Edits to a minibinder against a Cytophagales haloacid dehalogenase

The target was a haloacid dehalogenase from Cytophagales, possibly a single domain of it: MKNYRHLFFDLDHTLWDFETNADETLRYLFAQHNIGRHGVSVEKFIKEYSDINHGLWRLYQGGKINQQQLRATRFPRTFVQMGLREEDSPAGISEQFTDLLPLKKAVFPYTYEVLDYLRDKGYRLHLITNGFRDIQYLKLDASQLTEYFEEIVTSECCGHLKPDTRIFEHALERAGANAPESLMIGDNLECDVLGAYNAGLDQVYFNPAKRRHFNQITYEISCLSELKEIL

The starting design, an 83-residue minibinder, served as the first parent: QFRTFTDEDLDELAEILLENADSIQLEEMFEIVDEYGDDEETYEEIEDYLEENFPAFLRGISEEDFETLVKKFVAKLRAKRNQ

The predicted pose of the binder on its target:
Amino acid sequence: MKNYRHLFFDLDHTLWDFETNADETLRYLFAQHNIGRHGVSVEKFIKEYSDINHGLWRLYQGGKINQQQLRATRFPRTFVQMGLREEDSPAGISEQFTDLLPLKKAVFPYTYEVLDYLRDKGYRLHLITNGFRDIQYLKLDASQLTEYFEEIVTSECCGHLKPDTRIFEHALERAGANAPESLMIGDNLECDVLGAYNAGLDQVYFNPAKRRHFNQITYEISCLSELKEIL
Amino acid sequence: QFRTFTDEDLDELAEILLENADSIQLEEMFEIVDEYGDDEETYEEIEDYLEENFPAFLRGISEEDFETLVKKFVAKLRAKRNQ
Repeated sequence: MKNYRHLFFDLDHTLWDFETNADETLRYLFAQHNIGRHGVSVEKFIKEYSDINHGLWRLYQGGKINQQQLRATRFPRTFVQMGLREEDSPAGISEQFTDLLPLKKAVFPYTYEVLDYLRDKGYRLHLITNGFRDIQYLKLDASQLTEYFEEIVTSECCGHLKPDTRIFEHALERAGANAPESLMIGDNLECDVLGAYNAGLDQVYFNPAKRRHFNQITYEISCLSELKEIL
Repeated sequence: QFRTFTDEDLDELAEILLENADSIQLEEMFEIVDEYGDDEETYEEIEDYLEENFPAFLRGISEEDFETLVKKFVAKLRAKRNQ
């Protein structure tokens, strides 16, 4: 068994349950803006938003768009994907989403139990996130996760995003950690798993949906409670 | 280090890539297929696209297997475009 000392977690889709929190926020905004008047269901709105948002975050992480472009286009493109027009997207909805979402507090099952267990066992816990600093701190505060993590590394800390090895190298330096004693836990094969692999860290792929792949990954789990069997 | 893929593995991997493409990626790849049709450029452009956009899914693939994968993927992409 490898002897890890430092655990680096992704936040969104790994600990903080983005999909549950976004679902609640989008249902509120759907009602507030009477989006149903266009003949679309709230379920279709959420589904198409999720797809568009994933694609835009991929473009952002690859340097193809900036934060302002992401925020300006995510709702208009969602409307087009639902068969509506860009101009049907309500004014201000993207800003409202940015303001409301990080105040939500849903976490994945077993999050607190597992983080307590790992900390009690002497592991040092950190975050590496591609999310924006002030937004991620709001999420951490709302979900009471802040106190678990020693180093909270964002792209603003070093100017790089996962999967760039430089953000992992920066995180290791900040934590006083070396790669062979370090484990990256995340839900994204490109950003978390491949990024950590290229930086010399072992990886845990958090795959609750059981998505297929051909990767050889250090560990793969579908529930966070499985970390107690590994660590 | 190169992983060994069977023809069936490559067919499954082509399906996996298509399943993991978001609508923006699908739209971009449909534009490639629409622009170049049956020309060799279609395979070259899709090959470049897959390397840039799906590197995690392509770990350990040999150049020969990747050429086969691209052909299978383009066939599935065209089929999806036509439904």

All structures and outcomes described here came from computation, and none was measured experimentally.

The first candidate, F54K, was predicted to weaken binding greatly. Phe54, in the binder's third helix, only grazed the target's Glu190, and lysine came no closer to forming a salt bridge. The binder's Asn53 gained a hydrogen bond to the target's Lys64, while its Arg59 lost one to Asn215. These shifts hardly explained so large a loss, though the ring may have been supporting the binder's own fold.

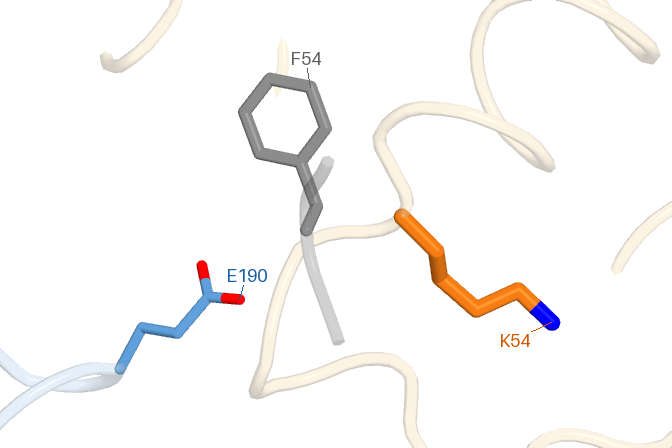
F54K beside the target's Glu190, with the old side chain in gray, the new one in orange and target residues in blue. Only one of the repeated predictions is pictured each time, with dashes for its possible hydrogen bonds; the text goes by what most predictions agree on, which may be fewer bonds.

With E15D, predicted binding was essentially unchanged. Glu15, in the binder's first helix, had formed a salt bridge with Arg212 in a target loop, which the shorter aspartate scarcely reached. The binder's Glu12 and Glu19 also paired with that arginine, probably making this bridge dispensable. The edit was not kept.

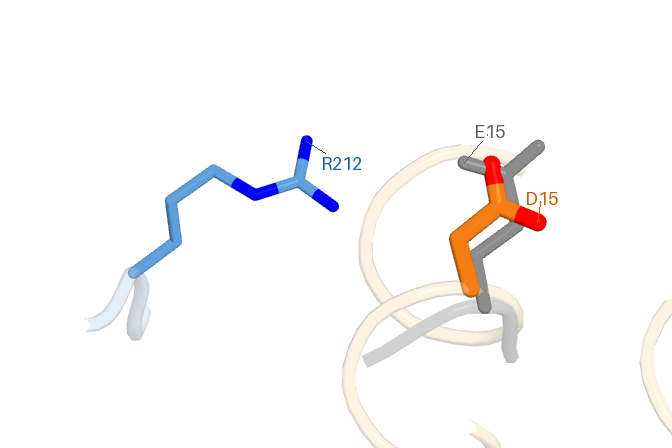
E15D and the target's Arg212.

For D9P+E12I+R59M, predicted binding was sharply reduced. In the first helix, proline gave up most of Asp9's contact with the target's Phe214, and isoleucine kept Glu12's contact with that ring but not its salt bridge to Arg212. Met59, in the loop after the third helix, still lay against the target's Leu194 and Tyr197 but lacked arginine's hydrogen bond to Asn215. The binder's Arg3 also let go of Phe214. The lost charge pair and a proline within a helix were both plausible causes, but neither was isolated.

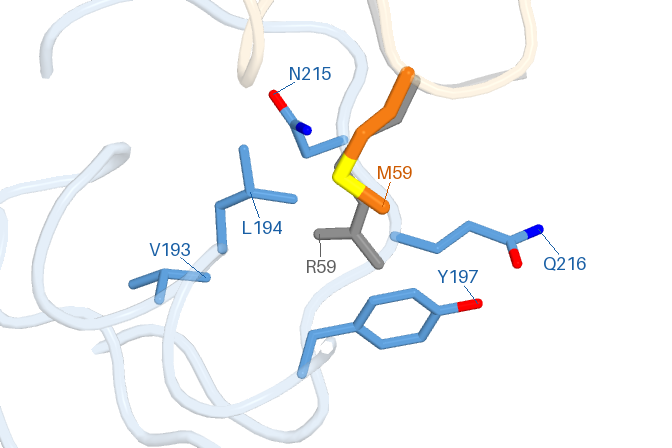
R59M among the target's Val193, Leu194, Tyr197, Asn215 and Gln216.

F54Y was predicted to strengthen binding and became the parent. Where phenylalanine had brushed the target's Glu190, tyrosine made no lasting contact with the target. The neighboring Asn53 gained a hydrogen bond to the target's Arg58, suggesting an indirect benefit. The binder's Arg59 lost its bond to Asn215, just as with lysine, so that loss could not account for the opposite outcomes. Retaining an aromatic ring at position 54 was the likelier distinction.

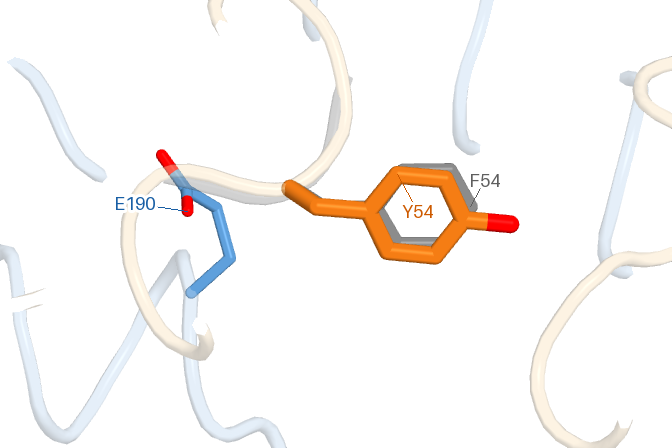
F54Y and the target's Glu190.

R3F+I24T+F57W brought a large predicted loss. Near the binder's N-terminus, Phe3 rested against the target's Gln216 and lacked arginine's hydrogen bond to the Phe214 backbone. Ile24, in the second helix, had covered the target's Gly55, Leu56, Leu59 and Arg77, whereas the smaller, polar threonine only skimmed Arg58 and Arg77. In the third helix, Trp57 kept phenylalanine's contact with the target's Leu189 and added His213. The binder's Glu12 and Ile16 also left Phe214, and Glu19 lost its bridge to Arg212. Uncovering the largely nonpolar patch beneath Ile24 may have been costly, but the blame could not be divided.

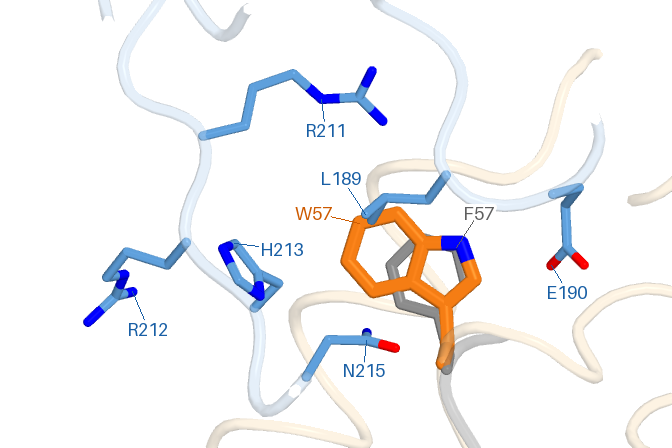
F57W among the target's Leu189, Glu190, Arg211, Arg212, His213 and Asn215.

E12Y was expected to reduce affinity severely, and the parent stayed. Glu12 had both paired with the target's Arg212 and leaned against Phe214. The variant could not be placed reliably on the target, so the tyrosine's contacts were unknown. Since the isoleucine here had also been part of a heavy loss, the position probably needed its negative charge.

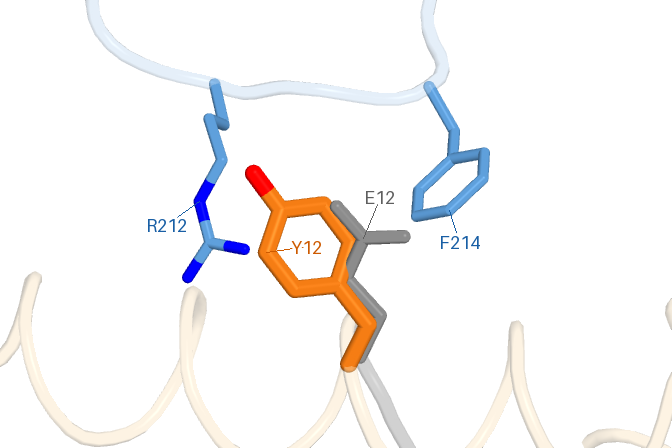
E12Y, with the variant laid onto the parent's pose, beside the target's Arg212 and Phe214.

Predicted binding was improved by Q25A, which was carried forward. Gln25, in the second helix, had pressed against the target's Arg58, and alanine largely withdrew from it. The binder's Asn53 and Tyr54 then settled against that arginine, with Tyr54 also donating or accepting a hydrogen bond. Shortening the side chain seemed to make room for better contacts from the third helix.

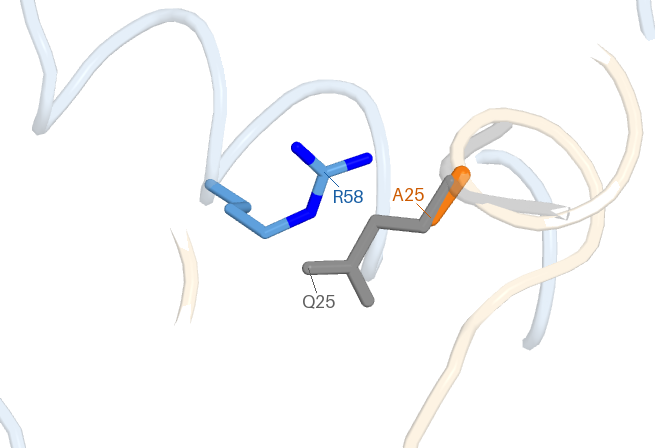
Q25A and the target's Arg58.

F57H+R59L+N82A was predicted to be harmless overall, and was not adopted. His57 touched the target's Leu189 as phenylalanine had. Leu59 kept the contacts with Leu194 and Tyr197 but dropped the hydrogen bonds that arginine made in this parent to Asn215 and the Gln216 backbone. Position 82, in the fourth helix, stayed off the interface. At the target's Arg58, the binder's Tyr49 gained a hydrogen bond, Tyr54 lost one and Asn53 lost its close packing. Nonpolar contact may have been what mattered most at position 59, although the edits could have offset one another.

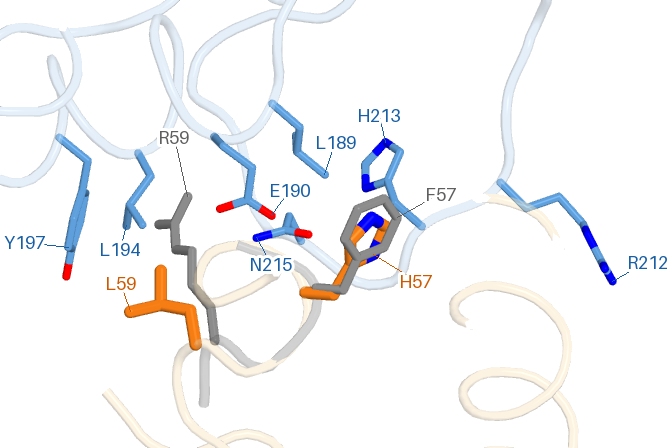
R59L and F57H with the target's Leu189, Glu190, Leu194, Tyr197, Arg212, His213 and Asn215.

D9Q made no appreciable difference to predicted binding and was left out. Glutamine lay against the target's Phe214 just as aspartate had, so this first-helix position apparently supplied surface for the ring without needing a charge.

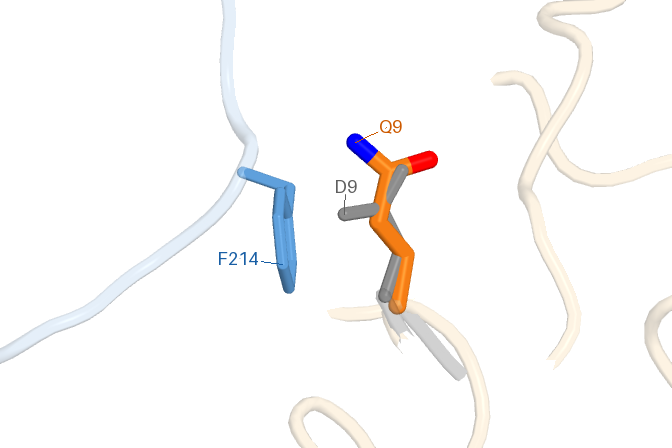
D9Q and the target's Phe214.

The candidate E15D+D22F+E51R was predicted to be harmful. Asp15 again fell short of the target's Arg212, a change tolerated earlier on its own, and position 51 in the third helix made no persistent contact as either residue. Asp22, in the loop before the second helix, had touched the target's Gly55 and formed a salt bridge with Arg58. Phenylalanine spread over Asp51, His54 and Gly55 but could not replace that charge pair. The binder's Asn53 and Tyr54 also lost their side-chain hold on Arg58, though Asn53 gained a backbone hydrogen bond. Poorer support for Arg58 was a reasonable explanation, without singling out one edit.

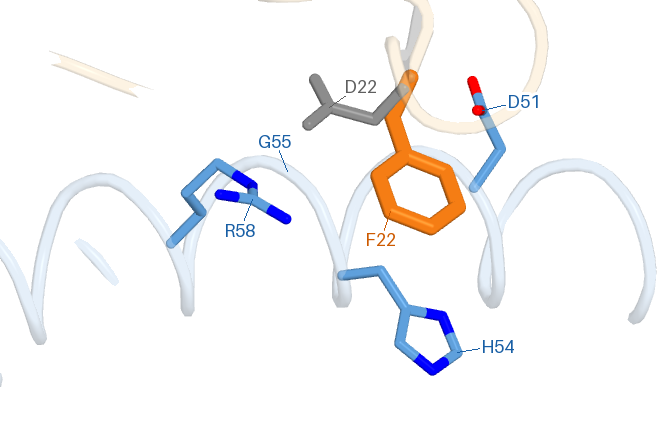
D22F with the target's Asp51, His54, Gly55 and Arg58.

A steep predicted loss followed L13I+I16Y+A56H. In the first helix, Ile13 preserved leucine's contact with the target's Phe214, but Tyr16 gave up isoleucine's close fit against Arg212 and Phe214. Ala56, in the third helix, had nestled against the target's Leu189, Glu190 and Leu194. Histidine lost Leu189 and the backbone bond to Asn215, reaching instead to Pro163 and Asn198. Despite new hydrogen bonds from binder residues 57 and 59, Arg3, Phe5 and Asp9 all lost their packing against Phe214. The bulkier side chains may have pushed the binder out of register.

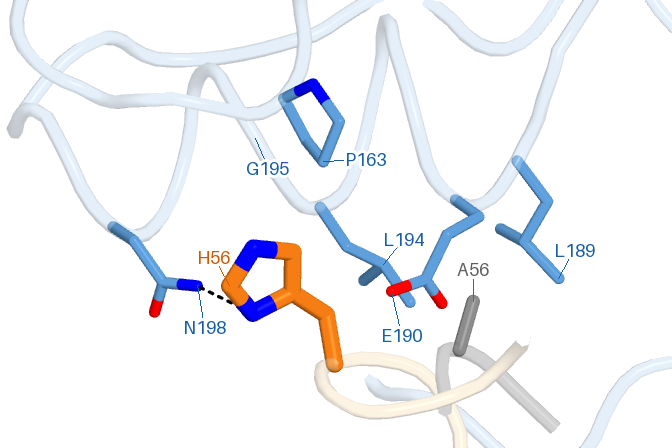
A56H among the target's Pro163, Leu189, Glu190, Leu194, Gly195 and Asn198.

F57H alone was predicted to be neutral, and the parent was retained. Phenylalanine's firm contact with the target's Leu189 gave way to light contacts with Leu189, Glu190, Arg212, His213 and Asn215, and the binder's Asn20 lost its hydrogen bond to Arg211. This partly polar pocket seemed to accept either ring.

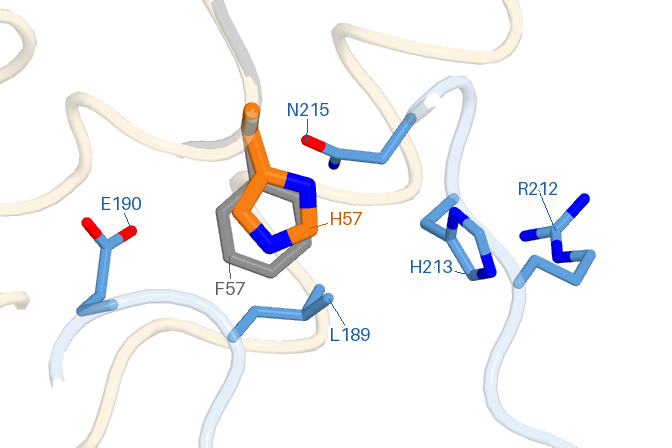
F57H among the target's Leu189, Glu190, Arg212, His213 and Asn215.

Y49W+P55A+F57H, all in the third helix, was expected to enhance affinity and became the parent. Trp49 stayed at the fringe of the target's Arg58, like the tyrosine before it. Pro55 had lain against the target's Glu190 and Leu194, whereas alanine, which has the backbone NH that proline lacks, made a backbone hydrogen bond to Glu190. His57 exchanged phenylalanine's Leu189 contact for a hydrogen bond to Asn215.

Elsewhere, the binder's Asp22 gained a hydrogen bond to His54, Glu28 a salt bridge to Arg58, and Arg3 a contact with Gln216, while Tyr54 released Arg58 and Asn20 released Arg211. Because F57H alone had been neutral, the gain presumably required one or both of the other edits. The freed backbone NH was an attractive explanation that was not tested separately.

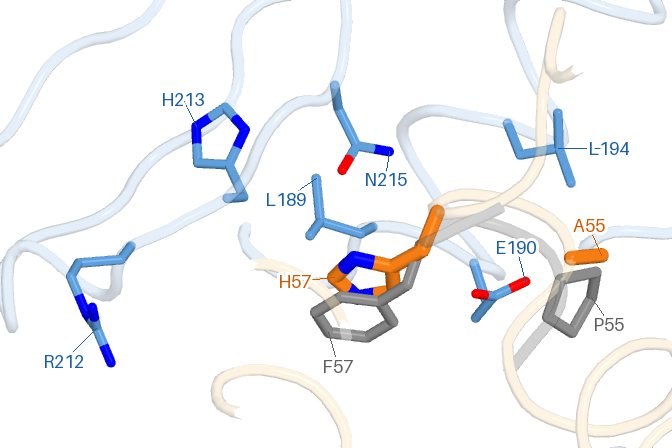
F57H and P55A with the target's Leu189, Glu190, Leu194, Arg212, His213 and Asn215.

E19D left predicted binding about where it was and was not kept. As at position 15, shortening a first-helix glutamate broke its salt bridge to the target's Arg212 and left only a glancing contact. The binder's Glu12 remained paired with the arginine, which may have sufficed.

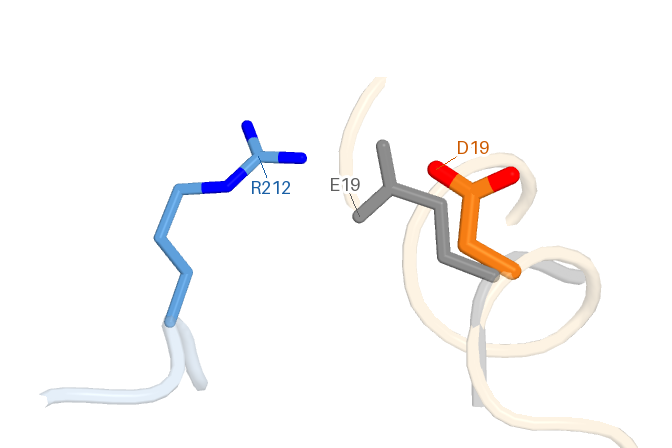
E19D and the target's Arg212.

A56D was predicted to weaken binding substantially. Aspartate retained alanine's contacts with the target's Leu189, Glu190 and Leu194 and its backbone bond to Glu190, and even added hydrogen bonds to Asn215. Placing a carboxylate between leucines and beside a glutamate probably cost more, through lost hydration and charge repulsion, than those bonds returned. Together with the histidine variant, this suggested a site for a small nonpolar residue.

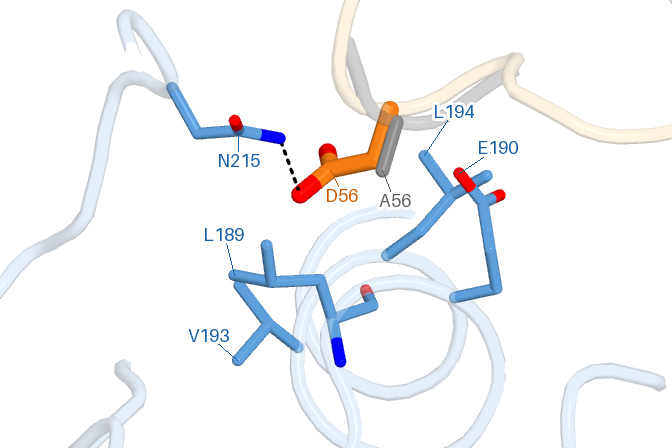
A56D among the target's Leu189, Glu190, Val193, Leu194 and Asn215.

R3Q was predicted to be harmless but offered no advantage over the parent. Glutamine preserved arginine's hydrogen bond to the backbone of the target's Phe214, although the contact with Gln216 disappeared, as did the bond between the binder's His57 and Asn215. A hydrogen-bonding side chain seemed sufficient here, with or without a positive charge.

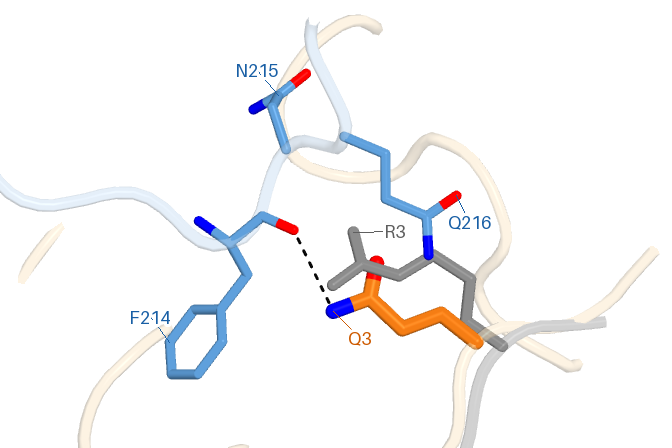
R3Q with the target's Phe214, Asn215 and Gln216.

A25Q, which restored the starting residue, was expected to reduce affinity and was set aside. Glutamine again pressed against the target's Arg58, which alanine had only grazed, and the binder's Asn53 lost its packing there. This mirrored Q25A in a different parent and supported the inference that the two binder residues competed for space at Arg58.

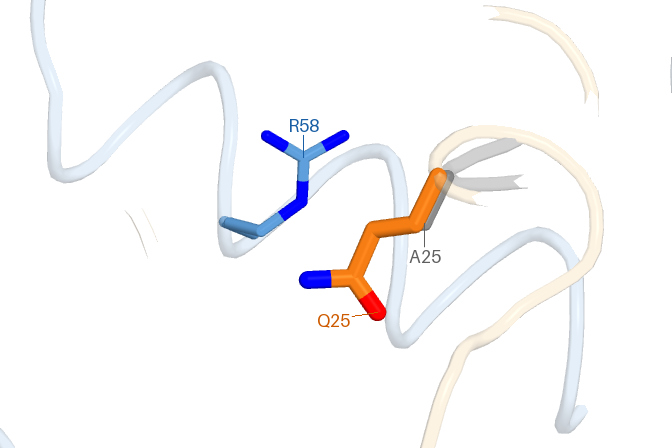
A25Q and the target's Arg58.

The best design carried Q25A+Y49W+F54Y+P55A+F57H, had a confidently modelled interface and was predicted to bind far better than the starting design: QFRTFTDEDLDELAEILLENADSIALEEMFEIVDEYGDDEETYEEIEDWLEENYAAHLRGISEEDFETLVKKFVAKLRAKRNQ

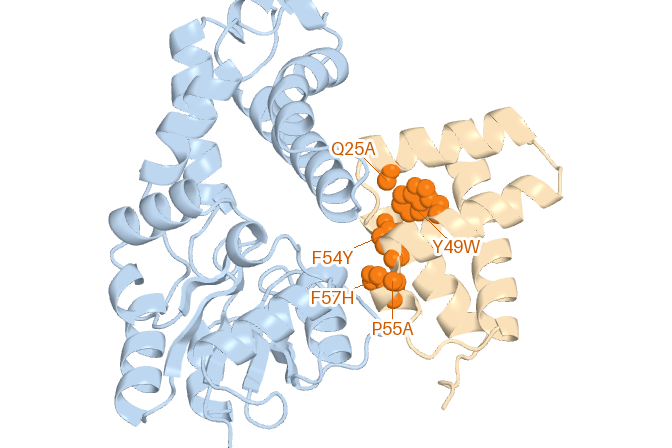
The final complex, with the target in pale blue, the binder in pale orange and the side chains that differ from the start as orange spheres.

Along the target's loop from Arg212 to Gln216, the predictions favored a glutamate at binder position 12 to pair with Arg212, and a bed for Phe214 formed by Phe5, Leu13, Ile16 and either aspartate or glutamine at 9. Position 3 accepted arginine or glutamine for bonding to the Phe214 backbone, and the bridges from 15 and 19 could each be spared. Tyrosine at 12 was strongly disfavored, and proline at 9 and tyrosine at 16 appeared only in poor combinations.

Around the target's Gly55, Leu56 and Arg58, the predictions favored alanine at binder position 25, leaving Arg58 accessible to Asp22, Glu28 and Asn53. The hydrophobic Ile24 and acidic Asp22 looked worth keeping, although they were only changed alongside other residues. Position 54 did best as tyrosine and poorly as lysine, despite having little direct contact.

At the target's Leu189, Glu190 and Leu194, the predictions favored a small nonpolar residue at binder position 56, with backbone hydrogen bonds from 55 and 56 to Glu190. Alanine at 55 and histidine at 57 did well in combination with Trp49, and position 59 seemed to need a side chain with enough hydrocarbon to cover Leu194 and Tyr197. The predictions argued against a negative charge at 56, and probably against bulk, even when either added hydrogen bonds.